Designing a Minibinder for a Cyanovirin-N Homolog

The target is the cyanovirin-N homolog from Tuber borchii.

Target sequence: MSYADSSRNAVLTNGGRTLRAECRNADGNWVTSELDLDTCIGNPNGFLGWGMQNFSHSSEDIKLEEGGRKLTCRPKTVDGGFRERQGIDLNRIQNVNGRLVFQ

Starting binder sequence: DELELLSDKEKKKIAEKHSEEILEIVKKEFPDAKSSKLKIKVLKNGSLIISTDKAGAFVMINSLKGDEIEFTVGQEDKDNDTKQLEIKLKQ

Modelled complex:
């Protein structure tokens, strides 16, 4: 289950660190919501991981793919090189009554 | 969380103590892994990276509360998409 099941017009802002989408609330109205992905995604040595922070500080070419369901980028390793494009399914982001949350 | 009180050496000891259990869980949850042994590297920020095979994986000690230790284990699949799980073990 993903926020994308009940949201539309998902985009990345602020250089790719912020997810913005129009999320359907409990009343059926569309509400614009943002989530700073640097609060919930990190870059452990060239991987992308949930429950960590600041992935955007060490990643290049941050993109939203698969209709908003997948975040991709080229993360940097601790040795300074960039890995080939890595992805993470945004299934830990939910639409809770019009608000994007990390769960 | 008591994890912040641990030195890098103490974190490494905990990871080494549980390494066989972590490796077996990684093999079960990520069956395309081909590692027979964990390789542990302590990063400058105190995080741990464990290489399980040529595909690579990371393991972080996520929390320490009383006698429970929580690890986060992640590995990329063949499409470079990360899969991740949390493991609770007892000291």
């Amino acid at each position: 289950m993903s926020y994308a099941d009940s949201s539309r017009n998902a985009v990345l802002t602020n250089g790719g660190r912020t997810l913005r989408a129009e999320c359907r609330n409990a009343d059926g109205n569309w509400v614009t919501s943002e989530l700073d992905l640097d609060t919930c995604i990190g870059n452990p040595n060239g991987f992308l991981g949930w429950g960590m922070q600041n992935f955007s500080h060490s990643s290049e070419d941050i993109k939203l793919e698969e209709g908003g369901r997948k975040l991709t980028c080229r993360p940097k390793t601790v040795d300074g090189g960039f890995r080939e494009r890595q992805g993470i399914d945004l299934n830990r982001i939910q639409n809770v009554n019009g608000r994007l949350v990390f769960q | 969380d008591e994890l912040e009180l641990l030195s890098d050496k103490e974190k490494k000891k905990i990871a080494e103590k549980h390494s066989e259990e972590i490796l077996e869980i990684v093999k079960k949850e990520f069956p395309d892994a081909k590692s027979s042994k964990l390789k542990i590297k302590v990063l400058k920020n105190g995080s741990l990276i464990i290489s399980t095979d040529k595909a690579g994986a990371f393991v972080m000690i996520n929390s320490l509360k009383g006698d429970e230790i929580e690890f986060t284990v992640g590995q990329e699949d063949k499409d470079n998409d990360t899969k991740q799980l949390e493991i609770k073990l007892k000291q």

All structures and outcomes here are computed rather than measured, with each effect on binding judged from the interface of a predicted complex.

The first trial makes Thr82→Asn in the binder's fifth strand. The starting design cannot be placed reliably on the target, so the threonine has no known partners. Computationally, the variant binds less favorably than the starting design, which remains the parent sequence. Its position is also uncertain, so contacts cannot explain the loss.

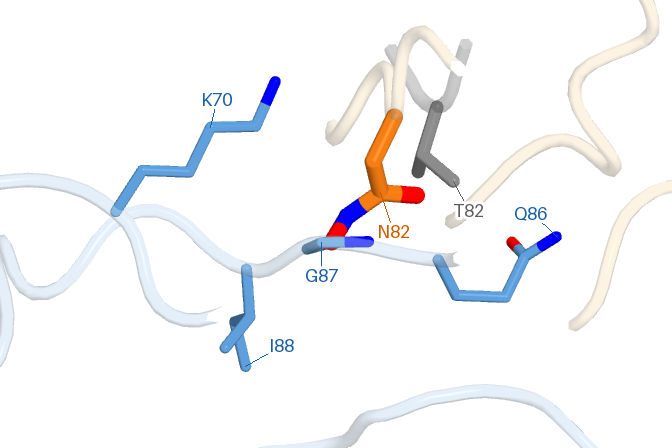
Thr82→Asn near target Lys70, Gln86, Gly87 and Ile88, with the old binder overlaid on the new pose, the old side chain gray, the new one orange and target residues blue. The close-ups each come from a single predicted structure, whose polar contacts are dashed; the discussion ignores those that don't recur across predictions.

The second trial makes Phe58→Leu and Met60→Leu in the binder's third strand, where neither residue has assignable contacts. The pair is predicted to leave the binder less able to bind. Both positions stay hydrophobic, but no dependable complex emerges to show what their altered shapes do.

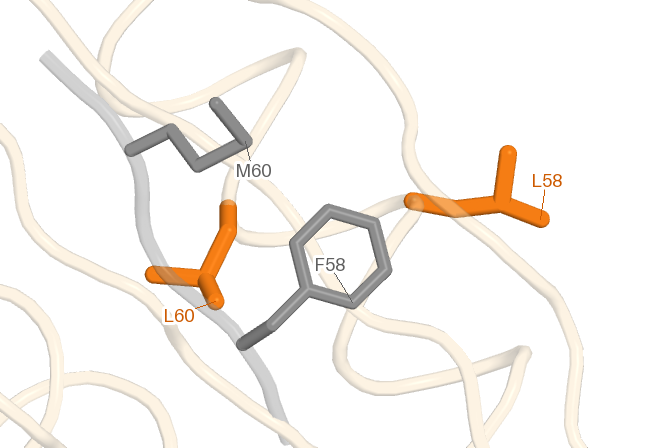
Phe58→Leu and Met60→Leu, with the old binder overlaid on the new pose and no target residue near enough to draw.

The third trial combines Ile49→Gln, Ala57→Val and Thr82→Tyr, at positions with unknown partners in binder strands two, three and five. The variant is expected to bind less avidly than the parent sequence. Its docking is unresolved, as is the cause.

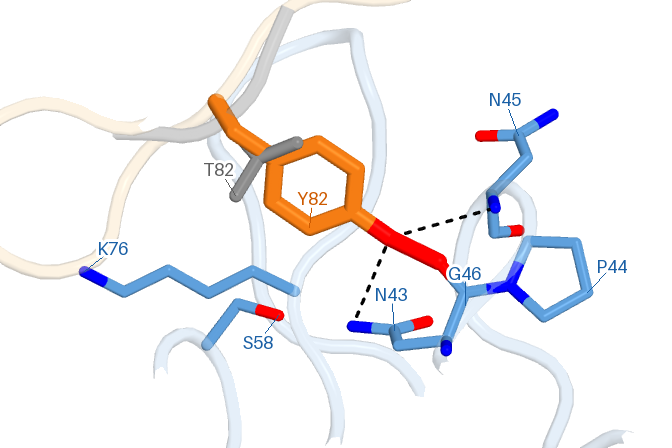
Thr82→Tyr near target Asn43, Pro44, Asn45 and Gly46, with the old binder overlaid on the new pose.

The fourth trial, Asn80→Gln, lengthens an amide side chain with no established contacts in the binder's fifth strand. Following this mutation, the modelled complex is less stable. The glutamine's contacts are equally uncertain.

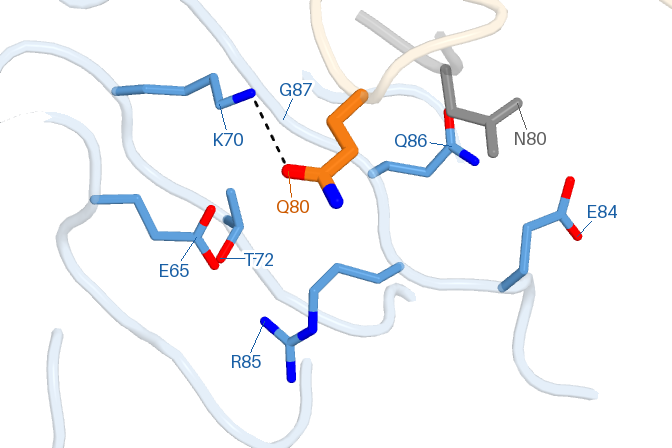
Asn80→Gln near target Lys70, Glu84, Arg85, Gln86 and Gly87.

The fifth trial makes Phe58→Met, Asn80→Lys and Thr82→His, again at binder positions whose partners are undefined. The prediction is a probable impairment. The variant finds no clear binding site, and no single mutation can be blamed.

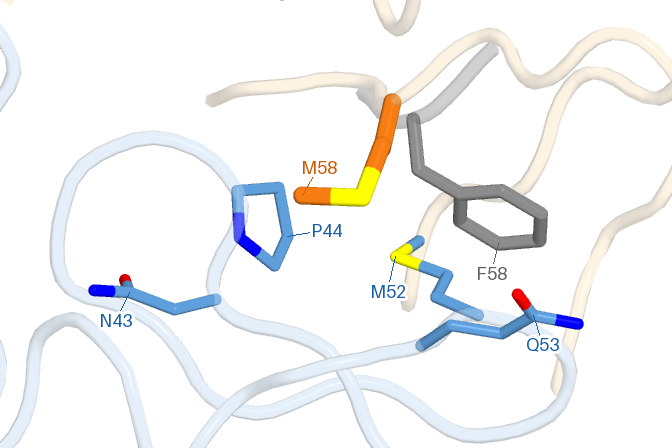
Phe58→Met near target Asn43, Pro44, Met52 and Gln53, with the old binder overlaid on the new pose.

The sixth trial, Glu86→Gln, removes a negative charge with no known partner from the binder's fifth strand. The computed interaction is weaker than that of the parent sequence. The geometry is too doubtful to suggest why.

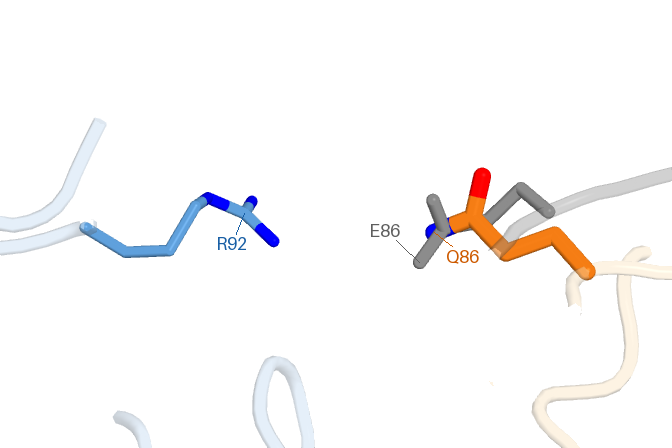
Binder mutation Glu86→Gln near target Arg92.

The seventh trial puts aromatic rings into binder strands three and four through Gly56→Phe, Met60→Phe and Glu76→Tyr, replacing residues with undetermined contacts. Computationally, it binds unfavorably compared with the parent sequence. The added rings do not settle it on the target.

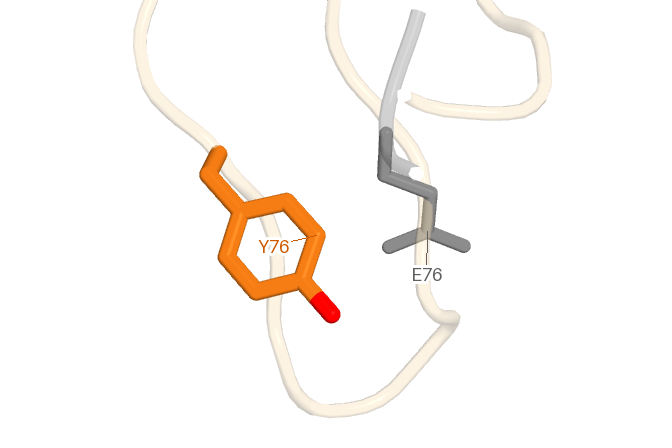
Glu76→Tyr, with the old binder overlaid on the new pose and no target residue near enough to draw.

The eighth trial makes Phe58→Met, Asp81→Thr and Thr82→Val in the binder, still without trustworthy contacts for the original residues. The variant is predicted to be less able to bind. It too lacks a reliable placement, and the starting design remains the parent sequence.

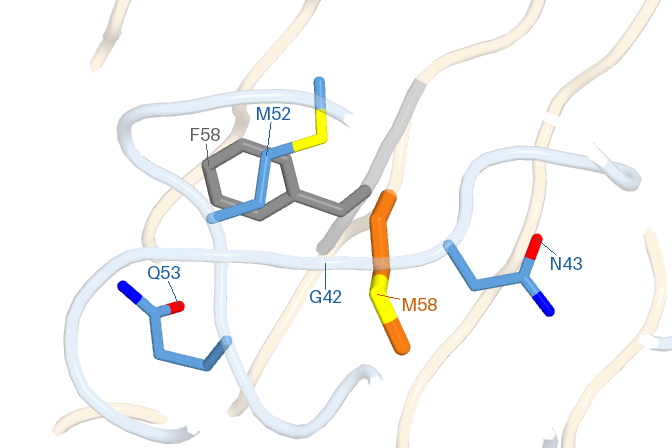
Phe58→Met near target Gly42, Asn43, Met52 and Gln53, with the old binder overlaid on the new pose.

The ninth trial makes Gly56→Val and Gly74→Phe in binder strands three and four, where the glycines offer neither side chains nor identifiable contacts. The variant is expected to bind far more avidly than the parent sequence, and both mutations are carried forward. The binder now takes a defined position. Its Phe74 rests against target Pro44, Phe47, Gly49 and Met52, while its Val56 only grazes target Phe47. A large nonpolar ring suits this largely hydrophobic loop, and burying it there probably anchors the complex. The contacts point toward Phe74, although the trial does not separate the two mutations.

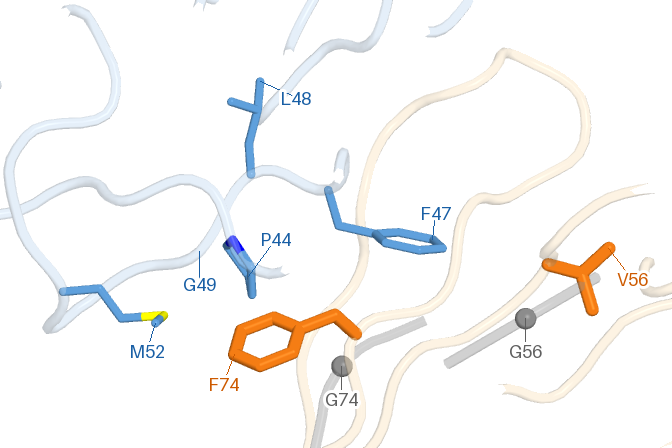
Gly74→Phe and Gly56→Val beside target Pro44, Phe47, Leu48, Gly49 and Met52.

The tenth trial makes Ala55→Thr, Leu64→Ile and Thr82→Asn. Ala55, in a binder loop, lightly brushes target Phe47 and Arg83, while Leu64 in the third strand has no persistent target contact. Binder Thr82 lies against target Phe47 and Leu48, hydrogen bonds to the Leu48 backbone, and pairs backbone to backbone with target Gly87. Following these mutations, the modelled complex is more stable, and all three enter the parent sequence.

Binder Thr55 now sits against target Phe47. Asn82 keeps the threonine's contacts and adds a hydrogen bond to target Gln86, and binder Asn80 gains one to the backbone of target Arg85. Closer packing and the new bonds may outweigh two losses: the salt bridge from binder Lys54 to target Glu84, and the contact of binder Asp81 with target Gly87. The credit cannot be divided. Thr82→Asn alone is unfavorable in the first trial, so any benefit it brings presumably depends on the surrounding sequence.

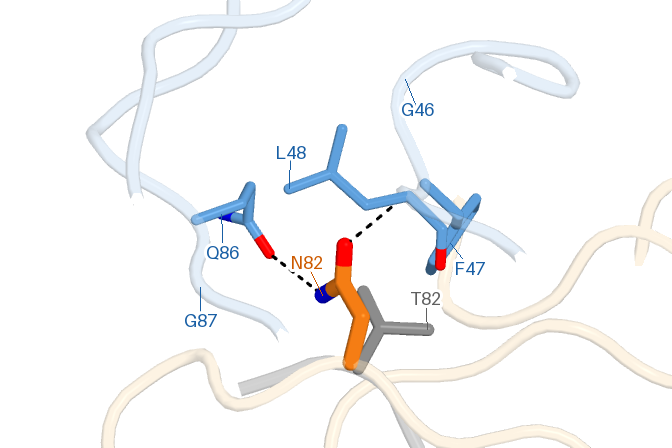
Thr82→Asn beside target Gly46, Phe47, Leu48, Gln86 and Gly87.

The eleventh trial makes Phe58→Tyr, Gln75→Val and Asn82→Gln. Binder Phe58 covers target Pro44, Asn45 and Phe47, Gln75 in the binder's fourth strand skims that same Phe47, and Asn82 links the target's loop to its strand at Gln86 and Gly87. The prediction is a probable impairment, and a large one.

Tyr58 and Val75 keep their predecessors' partners. Gln82 retains the hydrogen bonds, but its packing shifts from target Leu48 toward Gly87 and Ile88. Binder Met60 and Gln84 stop packing against target Met52 and Trp50, respectively, and binder Asn80 loses a hydrogen bond to target Glu84. The Lys54 salt bridge returns and the backbone of binder Thr55 bonds to target Arg83, apparently without compensating. The longer side chains may nudge the binder out of its close fit.

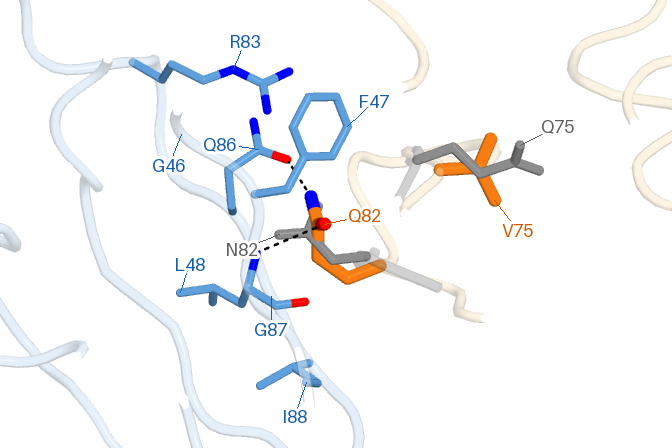
Asn82→Gln and Gln75→Val beside target Phe47, Leu48, Arg83, Gln86, Gly87 and Ile88.

The twelfth trial makes Phe74→Asn, Gln75→Ile and Asn82→Gln. These replace the binder's ring against the target's hydrophobic loop, its neighbor at the edge of target Phe47, and the amide bonded to target Gln86. The computed interaction is far weaker than that of the parent sequence. The binder no longer docks reliably, plausibly because a small polar residue at 74 cannot replace the ring, though the other mutations may contribute.

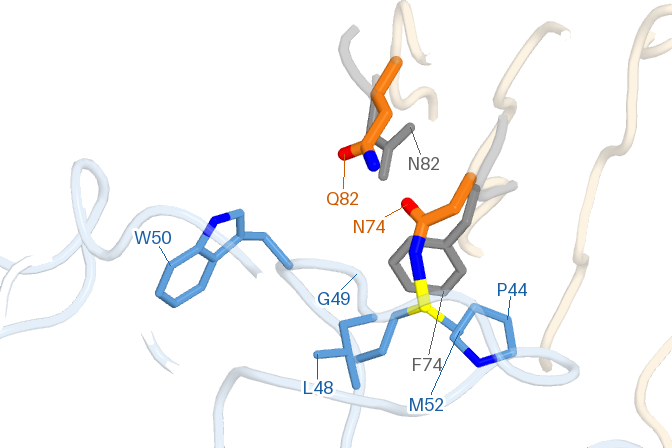
Phe74→Asn and Asn82→Gln with target Pro44, Leu48, Gly49, Trp50 and Met52, the old binder overlaid on the new pose.

The thirteenth trial makes Ile40→Ala, Ile50→Phe and Asn82→Thr. The isoleucines, in binder strands one and two, make no lasting target contact, whereas Asn82 bonds to target Leu48, Gln86 and Gly87. Computationally, the variant binds slightly less favorably than the parent sequence and is set aside. The bond from position 82 to target Gln86 disappears, as does that from binder Asn80 to target Arg85. The Lys54 salt bridge reappears, and binder Asp81 settles against target Lys70 and Gly87. This near reversal of the tenth trial's contact changes suggests a modest preference for asparagine, though the other mutations could act through the binder's fold.

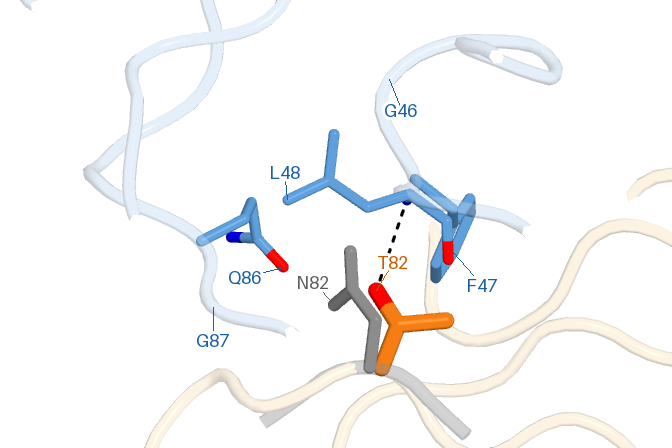
Asn82→Thr beside target Gly46, Phe47, Leu48, Gln86 and Gly87.

The fourteenth trial makes Gln75→Phe, replacing a binder residue in only marginal contact with target Phe47. The mutation is predicted to leave the binder better able to bind, and it is kept. The new ring likewise scarcely reaches Phe47, but neighboring binder Glu76 now lies against that target residue. The benefit may therefore be indirect, through a small adjustment of the fourth strand.

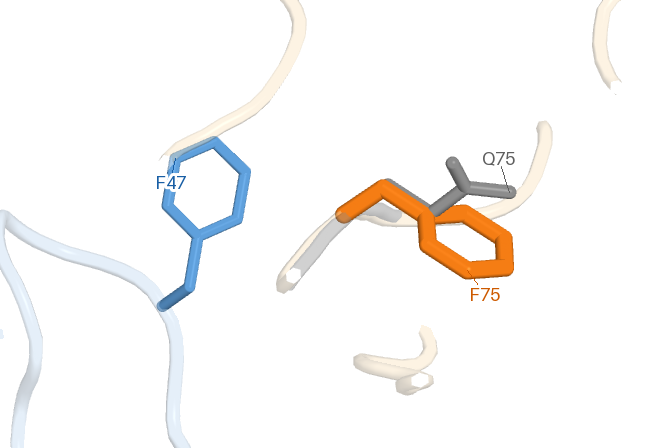
Gln75→Phe beside target Phe47.

This variant is the best overall and is predicted to bind far better than the starting design. It carries Ala55→Thr, Gly56→Val, Leu64→Ile, Gly74→Phe, Gln75→Phe and Thr82→Asn.

Final binder sequence: DELELLSDKEKKKIAEKHSEEILEIVKKEFPDAKSSKLKIKVLKNGSLIISTDKTVAFVMINSIKGDEIEFTVFFEDKDNDNKQLEIKLKQ

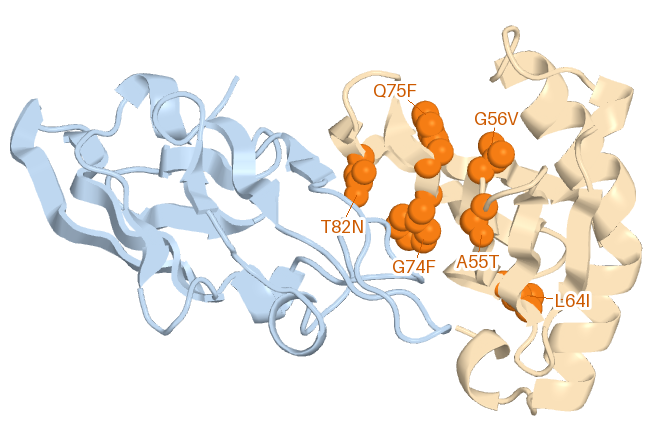
The final complex, with the target pale blue, the binder pale orange and side chains that differ from the start as orange spheres.

The predictions favor a binder that covers the target's loop from Pro44 to Met52 with mostly nonpolar side chains. Binder Phe74 appears central, supported by Phe58, by Met60 against target Met52, and by Thr55 against target Phe47. Phenylalanine is also favored over glutamine at binder position 75, despite little direct contact.

Beside this patch, the favored design uses polar residues. Binder Asn80 and Asn82 pair their backbones with target Gly87 and hydrogen bond to target Glu84 and Gln86, respectively. Binder Glu76 and Asp81 form salt bridges with target Arg83 and Lys70, and binder Gln84 meets target Trp50.

The predictions disfavor variants with glycine or asparagine at binder position 74, glutamine at 82, or tyrosine at 58, although each comparison involves other mutations too. Aromatic bulk at 56, 60 and 76 together does not help the starting design, which suggests that a ring's placement matters more than its presence.